# Editing a nanobody against a DUF3791 protein

The target is a DUF3791 domain-containing protein from Bacteroidales.

Target sequence: MISDLLLWNKIGRIIVLLSEHLNISSERALGIFYESDTCERLHDPETGLYLMGDLYIVNDVIRELQDKMG

Starting nanobody, numbered sequentially along its chain: EVQLVESGGGLVQPGGSLRLSCAASGFTFSDYLMGWFRQAPGQEREFVALIGRIGFYSDYSDSARGRFTISRDNAKNTVYLQMNSLKPEDTGVYFCAASRRRFSYSESDYEYWGQGTQVTVSS

The predicted pose of the binder on its target:
């Protein structure tokens, strides 16, 4: 189980990387991340997603955004 | 019973403004992505705007961007579309719609639909 502080720092890095990968503002990247199913799964300890590297999670968000079915 | 009820449509001159509202009931509104679509006579229904379930992300069609603003008030179970700088080509029936998807521009992903409200932009 990741601590709240470590998770918050991880989320911060994810948002910065997401904004860079999508070439969008940090505000829009934040909005995309917090609306995503990836964010919900990141916060759910049973998924184990919090154990994955930052770029894995960023790519998961990008796939979700680009998926025809969500 | 799920209901989406649009209001705020009407007749307006080019350059004018209207504010559409969509009141939702019968489902957990805050779990849903909300969208606005429009349909002119003889045309397919087209995407206008979407807003994520918590309101942190919104997006627009190219024709709406810069002129229309979607917003939501989850305490009132209501989504809004502020339409500014209206043009005759904005004329049509405007529908609000709800989806369980996190992001979608396709009307096929929206499972609940309102009856629509008429917007007419004419001098």
């Amino acid at each position: 189980m990741i601590s709240d502080l470590l998770l918050w720092n991880k989320i911060g890095r994810i948002i910065v990387l997401l904004s860079e990968h999508l070439n969008i503002s940090s505000e829009r990247a934040l909005g995309i991340f917090y609306e995503s199913d990836t964010c919900e799964r990141l916060h759910d300890p049973e998924t184990g997603l919090y154990l994955m590297g930052d770029l894995y999670i960023v790519n998961d968000v990008i796939r979700e955004l680009q998926d025809k079915m969500g | 019973e799920v209901q989406l009820v649009e209001s705020g449509g009407g007749l307006v001159q080019p350059g004018g403004s209207l504010r559409l509202s969509c009141a939702a009931s019968g489902f957990t509104f805050s779990d849903y992505l909300m969208g606005w679509f429009r349909q002119a006579p003889g045309q397919e229904r087209e995407f206008v705007a979407l807003i994520g379930r918590i309101g942190f992300y919104s997006d627009y069609s190219d024709s709406a961007r810069g002129r229309f603003t979607i917003s939501r008030d989850n305490a009132k179970n209501t989504v809004y579309l502020q339409m500014n700088s209206l043009k005759p080509e904005d004329t049509g029936v405007y529908f609000c719609a709800a989806s369980r998807r996190r992001f979608s521009y396709s009307e096929s992903d929206y499972e609940y639909w309102g009856q629509g409200t008429q917007v007419t932009v004419s001098s």

Every structure and binding effect described here is computed, not measured.

## The CDR loops on the target's helices

Does the design with I54→L, F56→L and R101→S hold on to the target more tightly?

Result: Seemingly yes; its predicted grip is far tighter. In CDR2, both leucines keep the backbone hydrogen bonds and packing with target E35. Position 54 gives up target Y34, and position 56 gives up target L30, G31 and Y34. In CDR3, R101 has no steady partner, whereas S101 hydrogen-bonds to target K68.

Elsewhere, binder D109 gains a salt bridge with K68, binder Y57 reaches E35, and binder R65 comes near the like-charged target R28. Removing the arginine's positive charge may make K68 easier to approach, but the three edits share the credit. This design becomes the parent sequence, on which further edits are made.

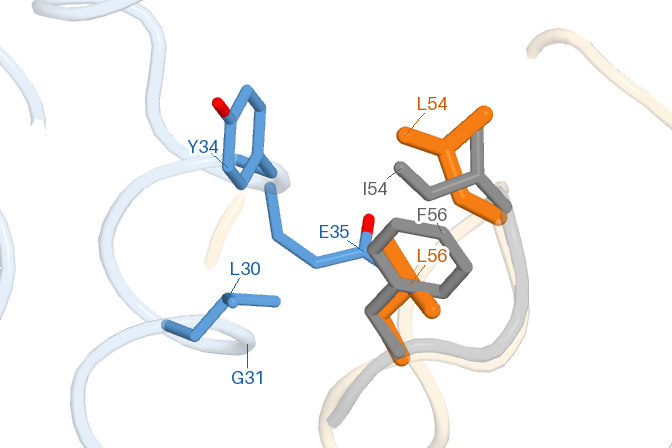
F56→L and I54→L beside target L30, G31, Y34 and E35, with old side chains in gray, new ones in orange and target residues in blue. Throughout, dashed lines are the polar contacts of just the one model drawn; the description keeps to bonds found in a majority of the models.

Do G55→F, L56→N and D109→E together weaken or strengthen the binder's grip?

Result: They are predicted to weaken it greatly, leaving no reliable binding pose. In the parent sequence, G55 and L56 hydrogen-bond to target E35 through their backbones, and D109 pairs with target K68. Crowding at 55, lost nonpolar packing at 56 or a longer acid at 109 could each contribute.

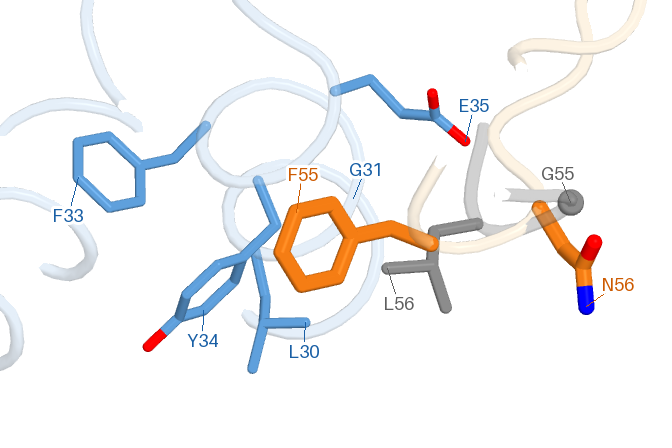
G55→F and L56→N, overlaid on the parent pose near target G31, Y34 and E35.

If we introduce L54→I, L56→N and Y105→L, should we expect the binder to improve?

Result: No, expect a steep decline. The parent's two leucines lie against target E35, and its Y105 against target M69, but this design cannot be placed with confidence. It shares L56→N with the previous design, which casts suspicion on the polar asparagine without isolating it.

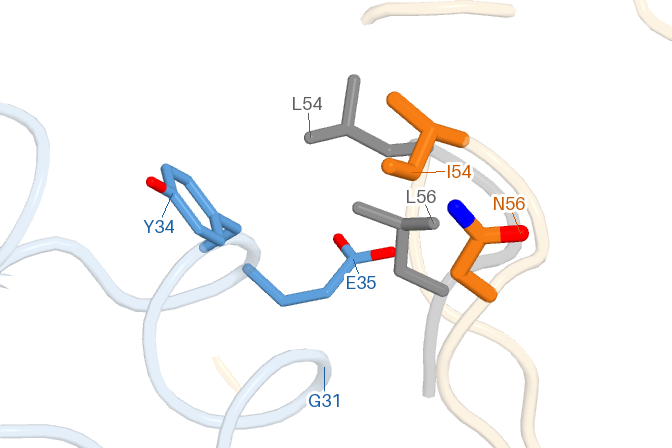
L56→N and L54→I, overlaid on the parent pose near target G31, Y34 and E35.

With Y57→Q, would you call the design a stronger or weaker binder?

Result: Much weaker, by prediction. The binder's Y57 ring, in CDR2, spreads over target R28, G31, I32 and E35, and no dependable pose emerges without it. Because G31 has no side chain, a flat ring can lie close to the helix there, a fit that flexible, polar glutamine probably cannot reproduce.

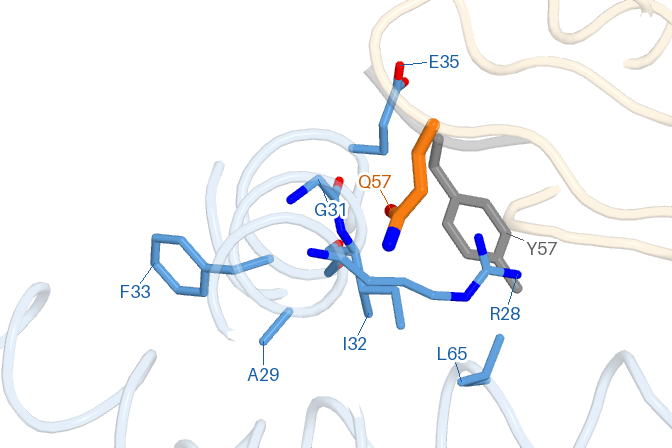
Y57→Q, overlaid on the parent pose near target R28, G31, I32 and E35.

## Around target M69, E35 and R28

Does the Y105→G design hold the target more tightly?

Result: Seemingly not; its modelled grip stays similar. In CDR3, Y105 rests on target M69, while glycine only grazes target K68. Binder S101 loses its bond to K68, binder Y57 loses target G31, and binder R65 no longer sits near target R28. The ring at 105 appears dispensable, but with nothing gained, the parent sequence stays.

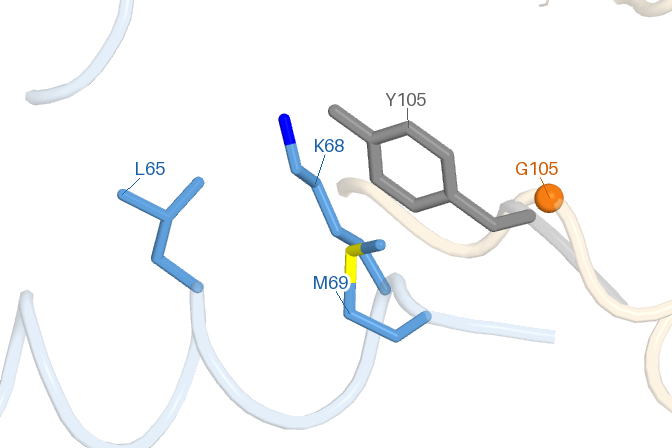
Y105→G beside target L65, K68 and M69.

Does L56→K weaken or strengthen the hold on the target?

Result: It weakens the predicted hold sharply. Binder L56 touches target E35 and bonds to it through the backbone. Lysine might look like a natural partner for that glutamate, yet the design has no trustworthy pose. Nonpolar cover over the backbone bond may matter more here than an opposite charge.

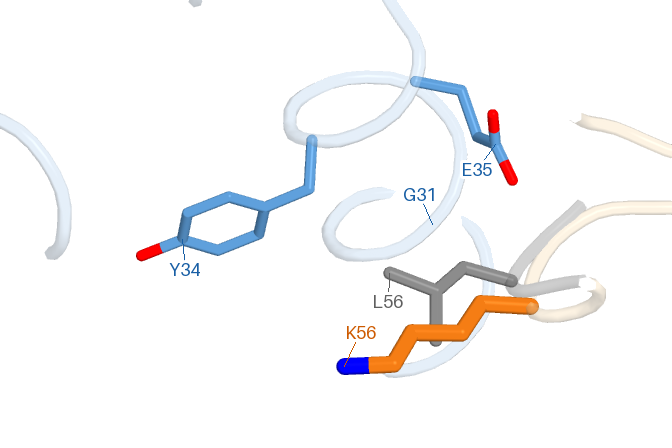
L56→K, overlaid on the parent pose near target G31, Y34 and E35.

Should we expect D59→S to improve the binder?

Result: No, expect a large decline. D59, in CDR2, forms a salt bridge with target R28, and the serine design finds no convincing placement. Serine is shorter and uncharged, so the result suggests that this charge pair is an important anchor.

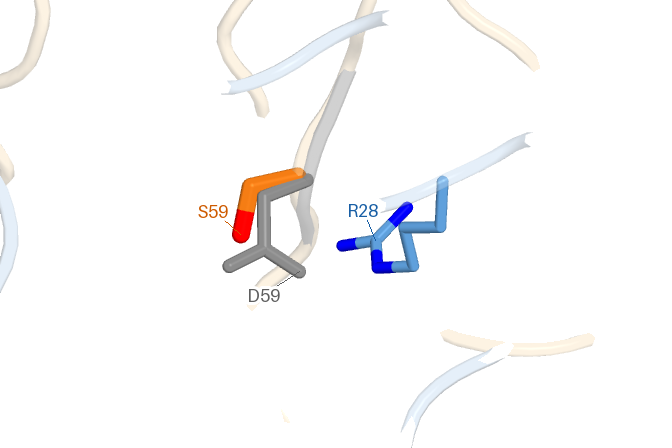
D59→S, overlaid on the parent pose near target R28.

If L54→I is made alone, is the binder stronger or weaker?

Result: Weaker, as computed. Restoring the starting isoleucine keeps the contacts with target E35 and adds target Y34. Binder L56 also reaches Y34, binder Y57 bonds to target R28, and binder S101 rests against target K68. Binder R65 leaves the vicinity of R28, and binder D109 loses its salt bridge with K68.

Isoleucine branches next to the backbone and may shift how the loop sits, at the expense of that bridge. Added contacts evidently need not make a better design.

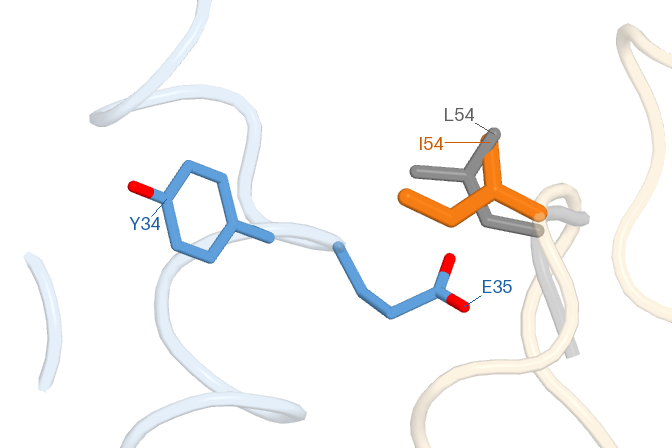
L54→I beside target Y34 and E35.

## The CDR3 rings and the CDR2 backbone

Does the F103→I design cling to the target more tightly?

Result: Seemingly not; its predicted grip loosens greatly. Binder F103 nestles among target I32, E35, S36, E64, L65 and K68, while the isoleucine design cannot be reliably positioned. Both side chains are hydrophobic, so the ring's reach and flat shape probably matter for filling this space between helices.

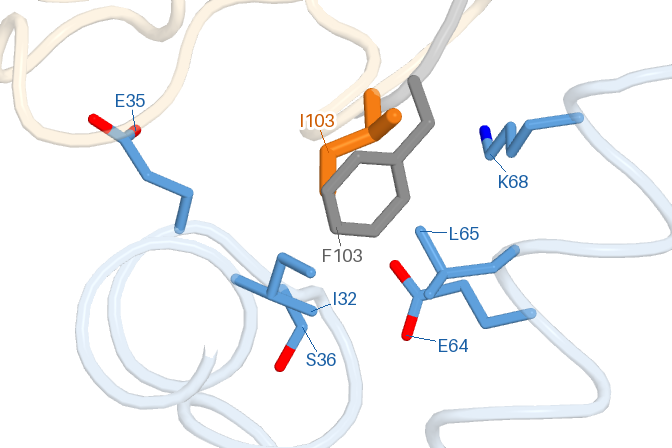
F103→I among target I32, E35, S36, E64, L65 and K68.

Would you say L56→D weakens or strengthens the grip?

Result: It weakens the computed grip severely, and no credible pose remains. Aspartate removes leucine's packing against target E35 and brings a like charge beside it. Since lysine also fares badly here, repulsion is unlikely to be the whole explanation; loss of a nonpolar side chain fits both.

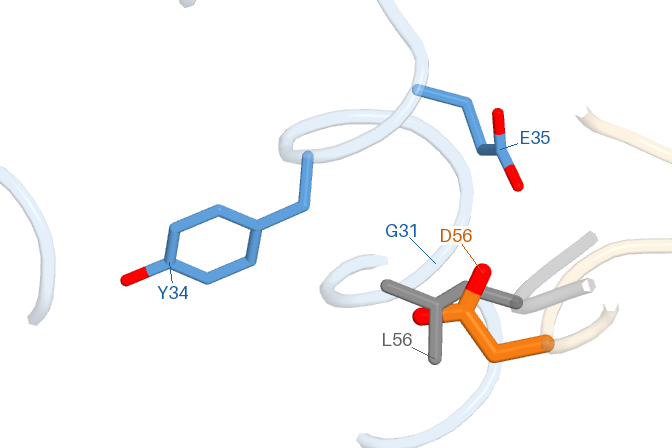
L56→D, overlaid on the parent pose near target G31, Y34 and E35.

If we introduce Y105→K, should we expect an improvement?

Result: No, expect no meaningful change. Lysine gives up the tyrosine's contact with target M69 and finds no lasting partner. Binder S101 and F103 lose touch with target K68, and binder Y57 with target E35. As with glycine, this suggests that position 105 contributes little. The parent sequence keeps its tyrosine.

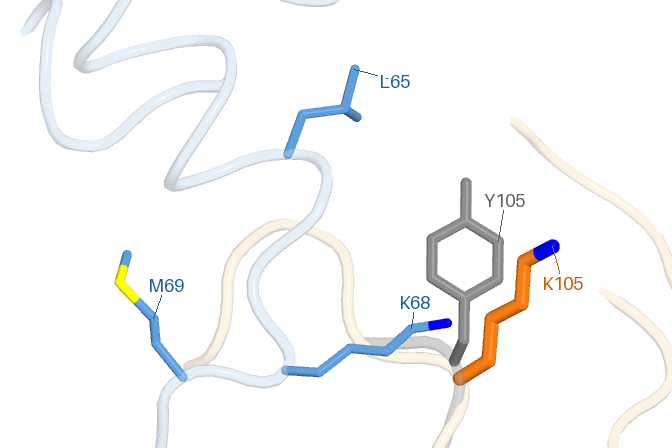
Y105→K beside target L65, K68 and M69.

Does G52→Q make for a stronger or weaker binder?

Result: A far weaker one is predicted. Binder G52 only brushes target E35, yet glutamine leaves the pose unresolved. Direct contacts do not explain this. Glycine may supply the room or backbone flexibility that lets binder residues 53 to 56 gather around E35.

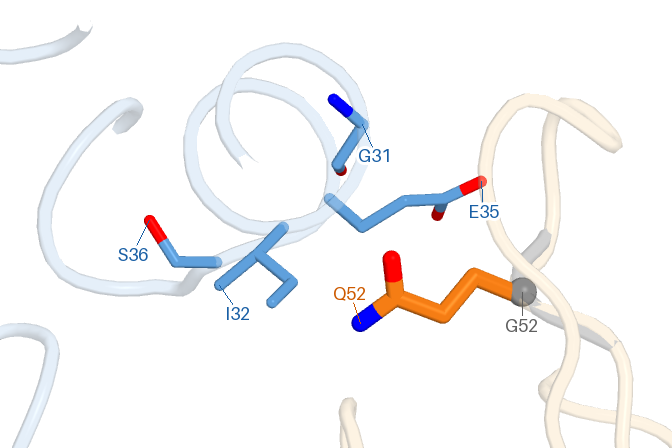
G52→Q, overlaid on the parent pose near target G31, I32, E35 and S36.

Does the L54→P design hold on more firmly?

Result: Seemingly not; its modelled grip is far looser, with no settled pose. Binder L54 both lies against target E35 and hydrogen-bonds to it through the backbone. Proline has no backbone NH to donate and restricts loop shape, so it probably disrupts this arrangement.

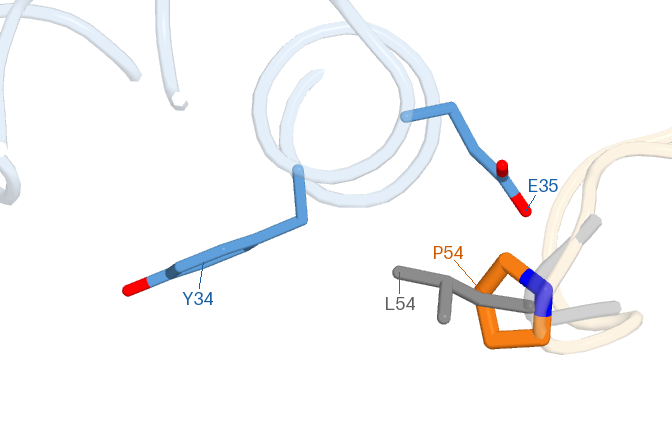
L54→P, overlaid on the parent pose near target Y34 and E35.

Do L56→G, S58→T and Y105→R weaken or strengthen the binder's hold?

Result: They weaken the predicted hold greatly. In the parent sequence, L56 meets target E35, the S58 backbone bonds to target R28, and Y105 touches target M69. The new pose is too uncertain to assign contacts. Earlier single edits make the loss of L56 a plausible cause, though the other two edits cannot be cleared.

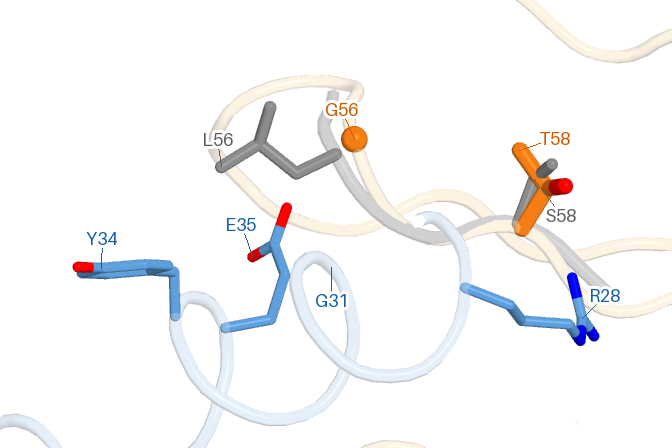
L56→G and S58→T, overlaid on the parent pose near target R28, G31, Y34 and E35.

## Around target K68 and the E35 helix

Should we expect L54→F, L56→F and Y105→S to improve the design?

Result: No, expect a large decline. Both phenylalanines keep the packing and backbone bonds with target E35, and F56 adds target G31 and Y34. S105 has no stable contact to replace the one with target M69. Binder R53 gains a salt bridge with target E40, and binder S104 bonds to the backbone of target K68.

Against that, binder Y57 loses G31 and E35, and binder S101 loses its bond to K68. The bulky rings may unseat Y57, although no single edit can be blamed.

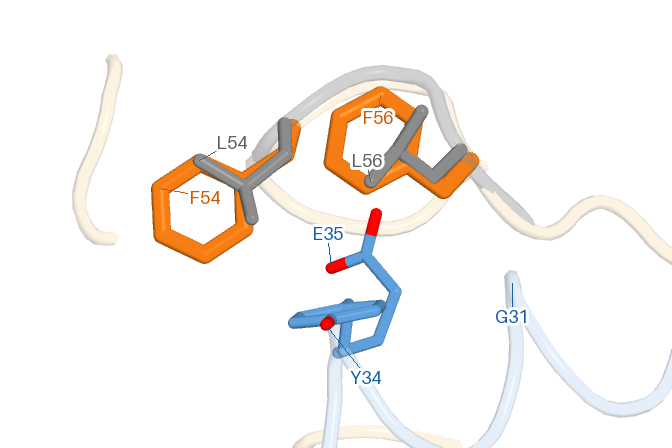
L56→F and L54→F beside target G31, Y34 and E35.

With S104→A, would you call the binder stronger or weaker?

Result: Stronger, by prediction. In CDR3, S104 has no steady contact, and alanine only skims target K68. Binder Y105 now also leans on K68, while binder Y57 gains a hydrogen bond to target R28 and loses target E35. Binder R65 is no longer close to the like-charged R28.

Alanine's own contact hardly explains the gain, which may come from a small adjustment in how the binder sits. This design becomes the parent sequence.

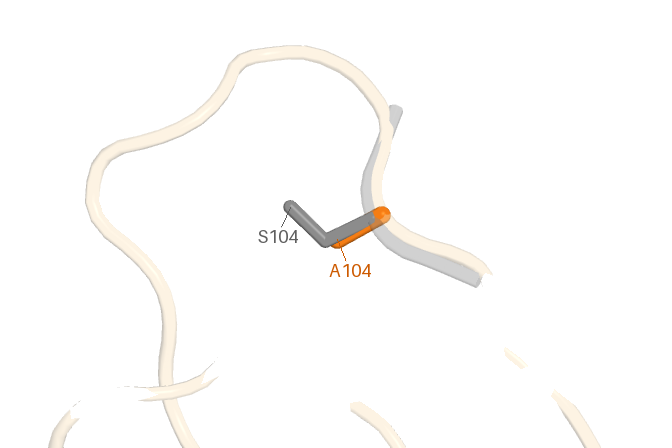
S104→A, with no target residue close enough to be drawn.

Does the design with R53→K, L54→T and Y57→D grip the target more tightly?

Result: Seemingly not; its predicted grip is far weaker, and its placement is unreliable. In the parent sequence, R53 and L54 bond to target E35 through their backbones, and Y57 covers target R28, G31 and I32. Aspartate could in principle pair with R28, but like glutamine it lacks the ring. That loss probably contributes, perhaps along with the other two edits, and none is kept.

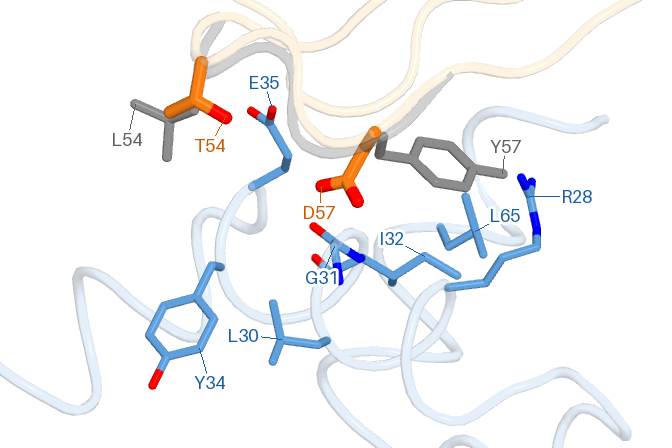
Y57→D and L54→T, overlaid on the parent pose near target R28, G31, I32, Y34 and E35.

## The whole interface

The best design carries I54→L, F56→L, R101→S and S104→A, and is predicted to bind far better than the starting nanobody.

Final sequence: EVQLVESGGGLVQPGGSLRLSCAASGFTFSDYLMGWFRQAPGQEREFVALIGRLGLYSDYSDSARGRFTISRDNAKNTVYLQMNSLKPEDTGVYFCAASRSRFAYSESDYEYWGQGTQVTVSS

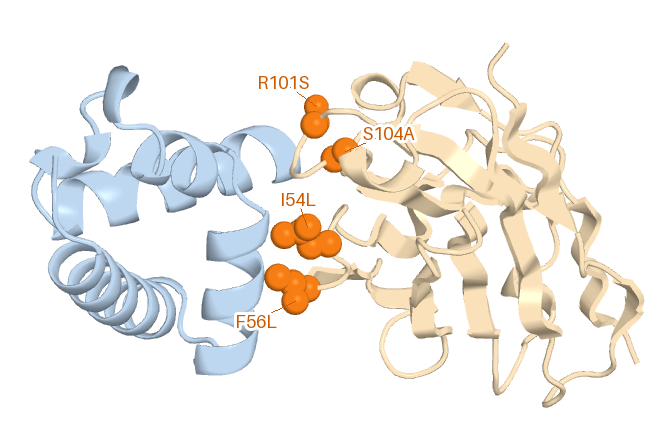
The final complex, with the target in pale blue, the binder in pale orange and the side chains that differ from the start as orange spheres.

The predictions favor a binder whose CDR2 backbone, from 53 to 56, hydrogen-bonds to target E35, with glycine at 52 and leucines at 54 and 56. Next to these, they favor the Y57 ring over target R28, G31 and I32, and an acid at 59 to pair with R28. Binder G55 and S58 are retained, though neither is edited alone.

In CDR3, they favor the F103 ring between the target's helices, and alanine over serine at 104. The final model also pairs binder R102 with target D37 and E40, and binder D109 with target K68, although no single edit tests those bridges. Position 105 accepts glycine or lysine with little change.

The predictions argue against charge at 56, proline or isoleucine at 54, a larger side chain at 52, and removing the rings at 57 and 103 or the charge at 59. Extra contact with target Y34 does not appear worth pursuing, since the designs that make it are all predicted to bind less well than the final one.